The target was an unannotated protein from an Actinomycetota bacterium. Its binding site combined a strand running from Gly7 to Met12, a helix running from Ser94 to Ala105, and nearby residues such as Lys31, Ile34 and Pro63.

Target sequence: MLKNSRGSIVNMSSVNGLVSEPFLSVYSASKGAIVMLTRGIALDYAKLGIRCNAICPGWVDTPINHAHAKMLGGLDHVYSTISSFQPIGRPGSSREIAHLVLFLASDESSFMTGSIVSADGGMTAQ

Starting sequence of the 65-residue minibinder: SDFVIIQFIDSDDPDVSQELFKEIAAGMIDVLASRADDDSEYDVVVDDDGNIYIYVDGKVYVITP

The predicted pose of the binder on its target:
Amino acid sequence: MLKNSRGSIVNMSSVNGLVSEPFLSVYSASKGAIVMLTRGIALDYAKLGIRCNAICPGWVDTPINHAHAKMLGGLDHVYSTISSFQPIGRPGSSREIAHLVLFLASDESSFMTGSIVSADGGMTAQ
Amino acid sequence: SDFVIIQFIDSDDPDVSQELFKEIAAGMIDVLASRADDDSEYDVVVDDDGNIYIYVDGKVYVITP
């Protein structure tokens, strides 16, 4: 058994790699490419004990998304309507995404490879 | 020991994507620190290309912009 060939690759995609949105066609194309790259790397490296998975975050509360909120009517508007596009009813946090990254990086996810994991408060389940 | 690579595979210019990258990396450091014993060794190094290396008790997490 190859004990020292193990590794984990976690690629950061987006909910927009799974579903597009108005005015985000190029962005969505780039995030969709990460989804398929993840699957390809997973297949190519599975026999070497290297796993490859992707995360598709939803709307996460970061300084960057505060700047983008003006395209969506401002930060107050996004927060006031967030349950209409993110059923959990709030933004995610960077720490919540970090927990998922670390899970996928750890041996606790040893049977996961080629997985595209949404972390989006239910956004893409509807 | 095994290693971990986290890839953002995105524009690495000084715009919006860089801030998310840094926030998630900081969250990872915070979570790893909360799981560690007081005697745990870890270090964080950033290279000239913006890659972040988190060393925790002999394991390395490489986070690329």

At the outset, the binder's first strand paired with the target's strand, and its helix lay against the target's helix. All structures and outcomes here were computed from predictions of the interface, and none was measured. Substitutions always refer to the binder, and the parent sequence means the best design up to that round.

## Round 1: Positions 3, 7 and 8

Together, p.Phe3Ala, p.Gln7Thr and p.Phe8Val seemed to diminish predicted affinity. Ala3 lost the backbone hydrogen bond to target Ser8. Thr7 kept its backbone pairing but gave up glutamine's contacts with target Ile9 and Asn11, while Val8 still met target Met12. A looser hold on the target's strand may explain the loss.

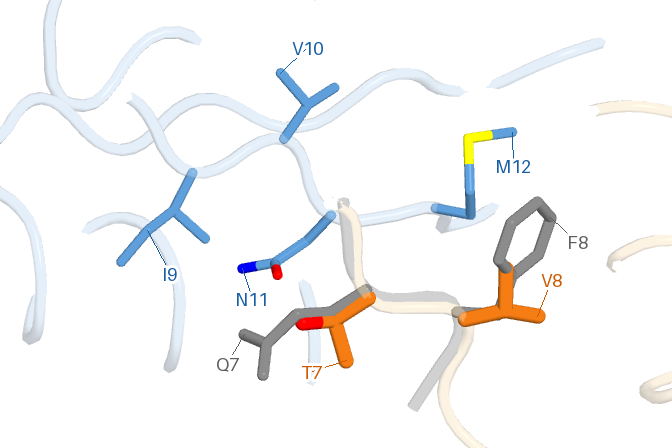
Close-up of p.Gln7Thr and p.Phe8Val, with old side chains in gray, new ones in orange and target Ile9, Val10, Asn11 and Met12 in blue. Dashes in these pictures mark polar contacts in a single prediction; the text follows the consensus of the predictions, so the two can differ.

## Round 2: Positions 16, 28 and 32

For the variant with p.Val16Thr, p.Met28Val and p.Leu32Trp, the interface was predicted to bind much worse. No reliable complex emerged. Binder Met28 had rested against target Ala98, Val101 and Leu102, with binder Leu32 also on Leu102, so reshaping both may have spoiled this hydrophobic patch.

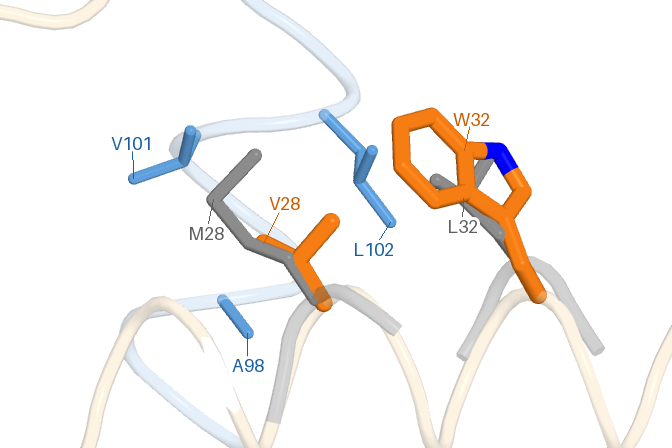
p.Met28Val and p.Leu32Trp beside target Ala98, Val101 and Leu102.

## Round 3: Positions 7, 28 and 61

In comparison to the parent sequence, the binder carrying p.Gln7Ala, p.Met28Phe and p.Tyr61Ile showed a large loss of predicted affinity. Its placement was uncertain. Alanine could not supply the side-chain hydrogen bond to target Asn11, and the other substitutions both altered residues touching target Leu102.

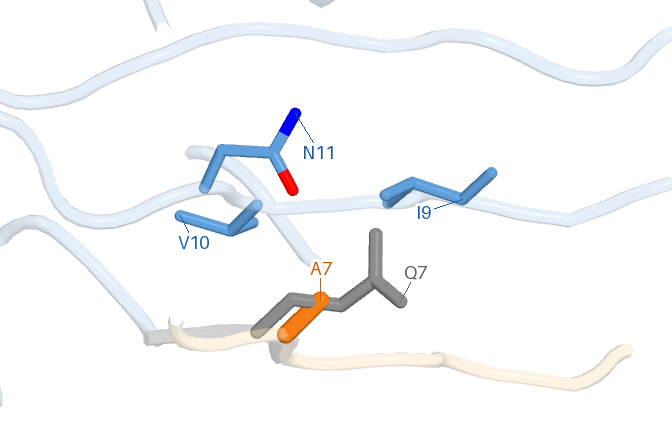
p.Gln7Ala beside target Ile9, Val10 and Asn11.

## Round 4: Positions 16, 23 and 31

When p.Val16Ile, p.Glu23His and p.Val31Asp were applied, contact with the target was expected to weaken. Ile16 only grazed target Ile64, and His23 stayed on target Pro63. Asp31 hydrogen-bonded to target His99 but left Arg95, and its charge may have been unwelcome beside the target's nonpolar Leu102.

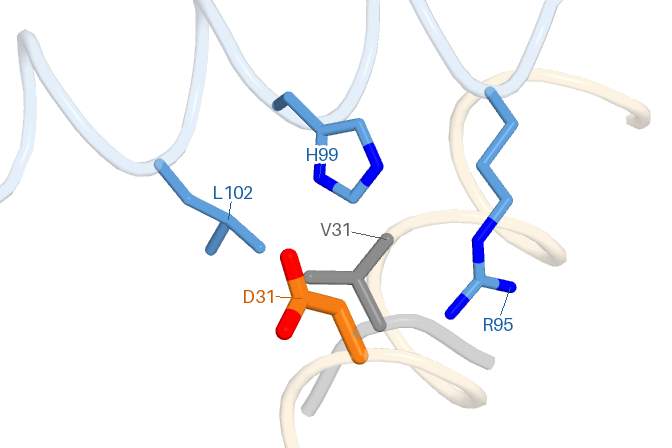
p.Val31Asp among target Arg95, His99 and Leu102.

## Round 5: Positions 9, 16 and 28

The combination of p.Ile9Leu, p.Val16Leu and p.Met28Trp appeared highly detrimental to predicted binding. The binder could not be placed reliably. Its Ile9 and Val16 had touched target Ile34 and Ile64, respectively, and those swaps were conservative. The stronger suspect was a rigid tryptophan where flexible methionine had fitted the target helix.

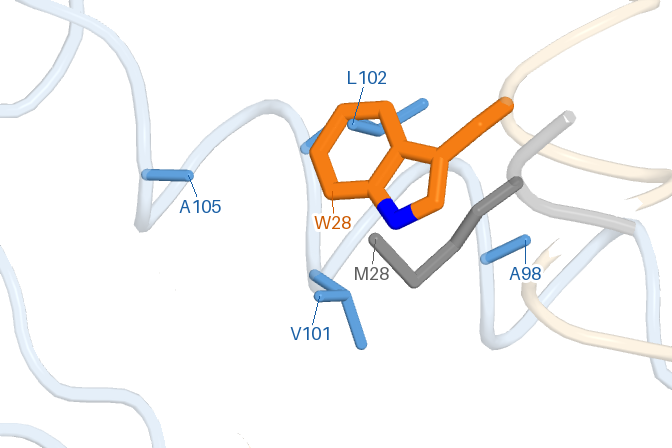
p.Met28Trp laid onto the earlier design's pose, near target Ala98, Val101, Leu102 and Ala105.

## Round 6: Position 7

Next to the parent sequence, the p.Gln7Asn variant was predicted to bind about equally well. The shorter amide traded contact with target Ile9 for contact with Asn11, preserving the hydrogen bonds to target Val10, Asn11 and Met12. Either amide apparently served, and the parent sequence stayed.

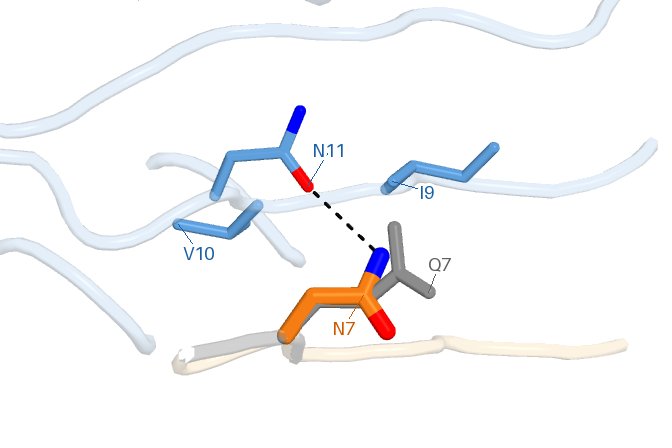
p.Gln7Asn beside target Ile9, Val10 and Asn11.

## Round 7: Positions 6, 8 and 31

Together, p.Ile6Leu, p.Phe8Leu and p.Val31Arg seemed to diminish predicted affinity sharply. No dependable binding arrangement was found. Binder Ile6 and Phe8 had covered target Val101 and Met12, respectively, while Val31 had touched target Arg95. Placing another positive charge there may have caused repulsion.

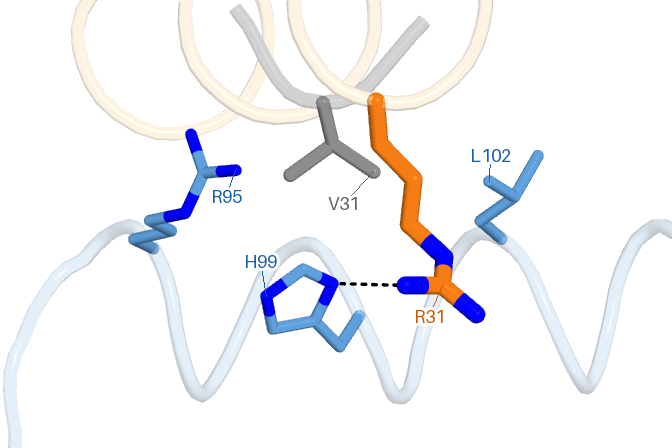
p.Val31Arg among target Arg95, His99 and Leu102.

## Round 8: Position 2

For the p.Asp2Gln variant, the modelled interface bound essentially no differently. Aspartate had only brushed target Arg6, whereas Gln2 formed a backbone hydrogen bond with it. That bond required no particular side chain, and the substitution was not kept.

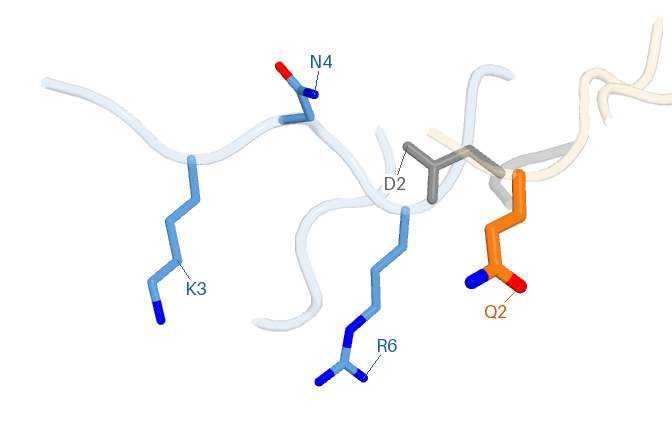
p.Asp2Gln near target Lys3, Asn4 and Arg6.

## Round 9: Position 27

In comparison to the parent sequence, the binder carrying p.Gly27Glu showed a gain in predicted affinity. Glycine, in the binder's helix, had scarcely reached target Ala98. Glutamate lay against target Ser94 and Arg95 and formed a salt bridge with the arginine, probably helping by both filling space and complementing charge. This variant became the parent sequence.

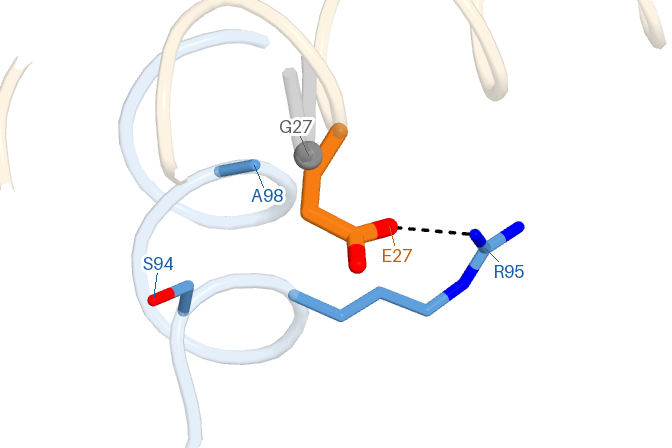
p.Gly27Glu facing target Ser94, Arg95 and Ala98.

## Round 10: Positions 3, 6 and 19

When p.Phe3Trp, p.Ile6Val and p.Glu19Asp were applied, contact with the target was expected to strengthen. Trp3 kept phenylalanine's backbone pairing, spread across target Arg6, Gly7, Ile9 and Ile50, and hydrogen-bonded to target Ser5. Val6 still touched target Val101, and Asp19 added hydrogen bonds to target Thr62 and the Ile64 backbone. The larger ring plausibly contributed, though it was not tested alone. All three were carried forward.

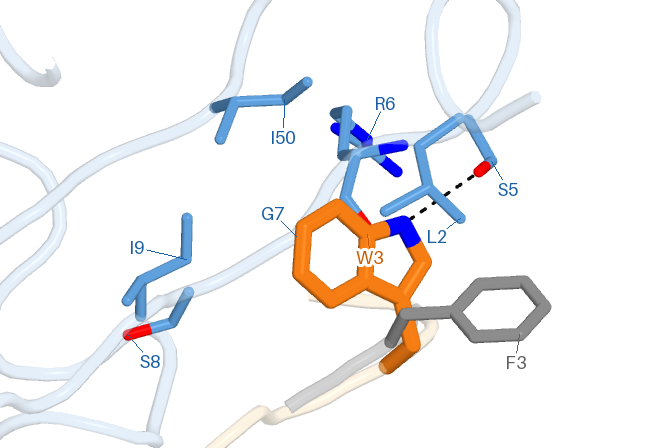
p.Phe3Trp with target Leu2, Ser5, Arg6, Gly7, Ser8, Ile9 and Ile50.

## Round 11: Positions 2, 24 and 61

The set of p.Asp2Ser, p.Ile24Phe and p.Tyr61Leu appeared severely detrimental to predicted binding. The complex became too uncertain to interpret. Binder Ile24 had nestled against target Ile97 and Ala98, where a ring may have been too bulky. Removing Tyr61 from target Leu102 could also have mattered.

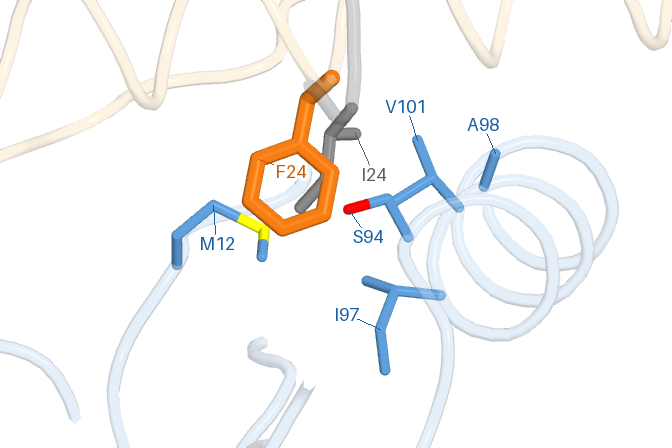
p.Ile24Phe near target Met12, Ser94, Ile97, Ala98 and Val101.

## Round 12: Positions 7, 16 and 31

Next to the parent sequence, the variant with p.Gln7Asn, p.Val16Ala and p.Val31Ile was predicted to bind better. Asn7 preserved its hydrogen bonds, and Ala16 gave up only a glancing contact with target Ile64. Ile31 extended valine's reach from target His99 and Leu102 to Arg95 and Ala98. Since p.Gln7Asn alone had been neutral earlier, this fuller packing was a plausible but unproven cause. All three were retained.

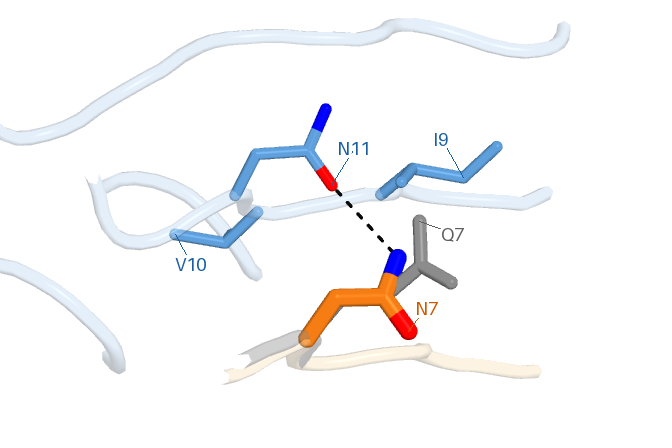
The p.Gln7Asn substitution with target Ile9, Val10 and Asn11.

## Round 13: Positions 9, 17 and 24

Together, p.Ile9Pro, p.Ser17Thr and p.Ile24Val seemed to enhance predicted affinity. Pro9 kept contact with target Ile34 and added Met12, but lost a backbone hydrogen bond to target Lys31. Thr17 just brushed target Tyr27, and Val24 matched isoleucine's contacts. Proline may have stiffened the binder's loop, though the contacts offered no clear explanation. This became the new parent sequence.

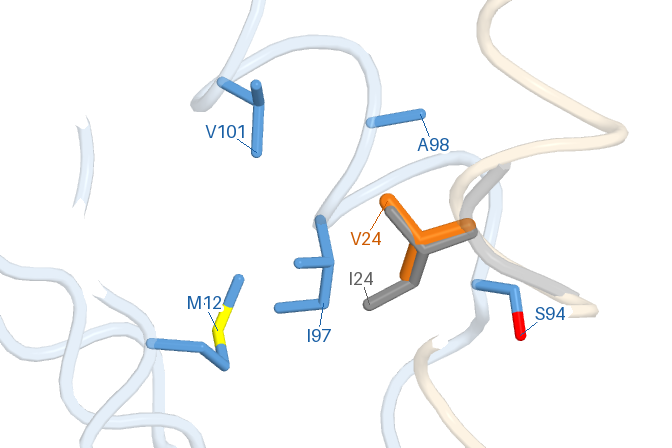
p.Ile24Val near target Met12, Ser94, Ile97, Ala98 and Val101.

## Round 14: Position 7

For the p.Asn7Leu variant, the interface was predicted to bind worse. Backbone pairing with target Val10 and Met12 survived, but the hydrogen bond to target Asn11 disappeared, as did binder Asp10's salt bridge to target Lys31. Leucine is close to asparagine in size, which suggested that the amide's polarity mattered.

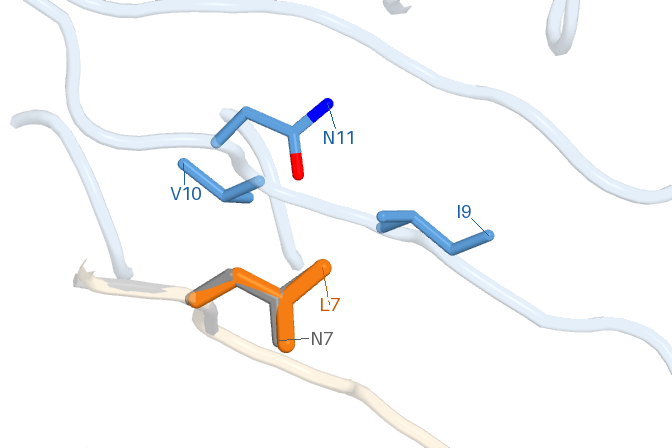
p.Asn7Leu beside target Ile9, Val10 and Asn11.

## Round 15: Positions 18, 34 and 38

In comparison to the parent sequence, the binder carrying p.Gln18Leu, p.Ser34Glu and p.Asp38Pro showed no real change in predicted affinity. Neither Leu18 nor Pro38 engaged the target steadily. Glu34 gained a salt bridge to target Arg95, perhaps redundant alongside binder Glu27 and Asp30, while the bridge to target Lys31 was lost. None was kept.

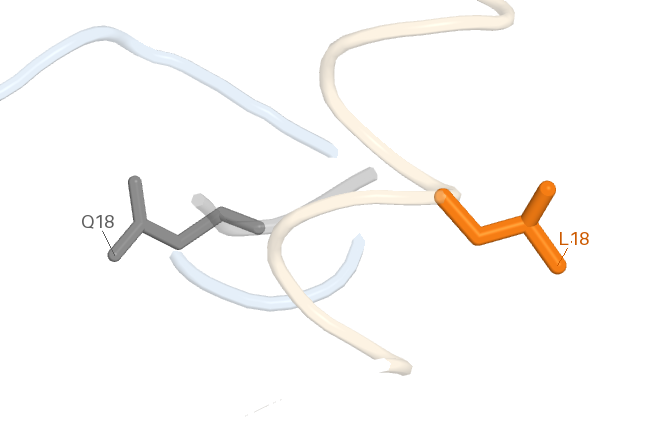
p.Gln18Leu with the old binder laid onto the new pose and no target residue close enough to draw.

## Round 16: Positions 10, 27 and 30

When p.Asp10Lys, p.Glu27Asp and p.Asp30Glu were applied, contact with the target was expected to persist about unchanged. Lys10 abandoned the salt bridge to target Lys31, suggesting it was dispensable. Asp27 exchanged its own bridge for hydrogen bonds to target Ser94 and the Arg95 backbone, while Glu30 maintained charge pairing with Arg95. The parent sequence stayed.

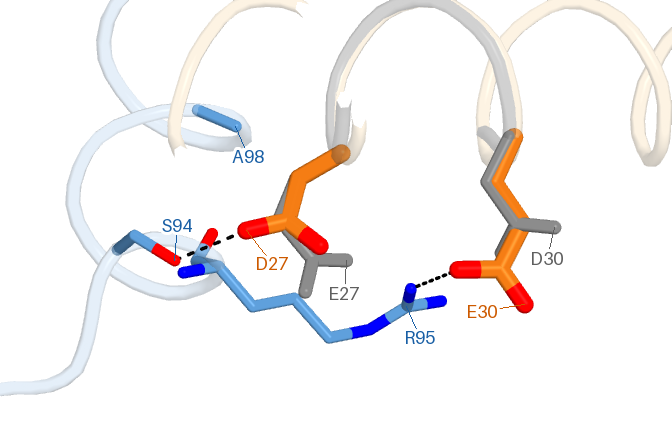
p.Glu27Asp and p.Asp30Glu facing target Ser94, Arg95 and Ala98.

## Round 17: Positions 8, 27 and 32

The combination of p.Phe8Ile, p.Glu27Met and p.Leu32Trp appeared strongly detrimental to predicted binding. Met27 still lay against target Ser94 and Arg95 but could form no salt bridge. Ile8 and Trp32 kept their respective target partners, Met12 and Leu102, so lost polar interactions or poorer fit may have been responsible.

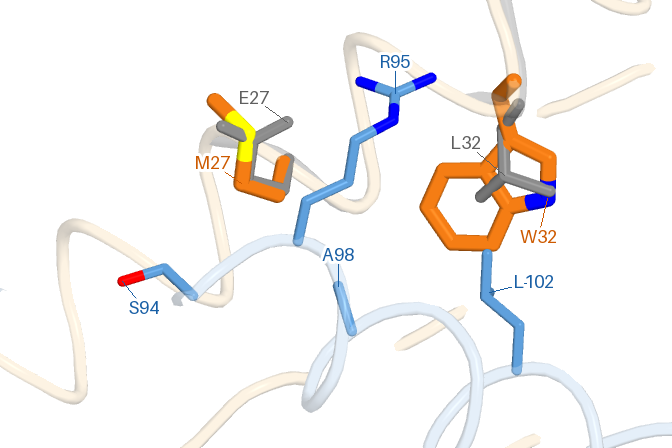
p.Glu27Met and p.Leu32Trp with target Ser94, Arg95, Ala98 and Leu102.

## What the target wants

The best design came from round 13 and carried the substitutions of rounds 9, 10, 12 and 13. It was predicted to bind far better than the starting binder, with a confidently modelled interface.

Final sequence: SDWVIVNFPDSDDPDATQDLFKEVAAEMIDILASRADDDSEYDVVVDDDGNIYIYVDGKVYVITP

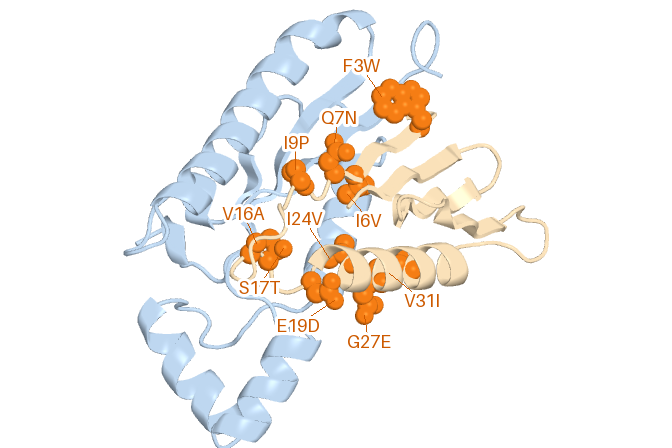
The final complex, with the target in pale blue, the binder in pale orange and side chains that differ from the start as orange spheres.

The predictions favored a binder strand paired with target Arg6 through Met12. Along it, they favored a large aromatic at binder position 3 and an amide at 7 to hydrogen-bond with target Asn11, followed by Phe8 and Pro9 against target Met12.

On the binder's helix, they favored acids at 27 and 30 facing target Arg95, compact aliphatic residues at 24 and 31, and Met28 and Leu32 against target Leu102, supported by binder Tyr61.

They disfavored leucine at binder position 7 and, with less certainty because those substitutions came in groups, charge at 31, bulky rings at 24, 28 or 32, and any tested replacement of Phe8, Met28 or Tyr61.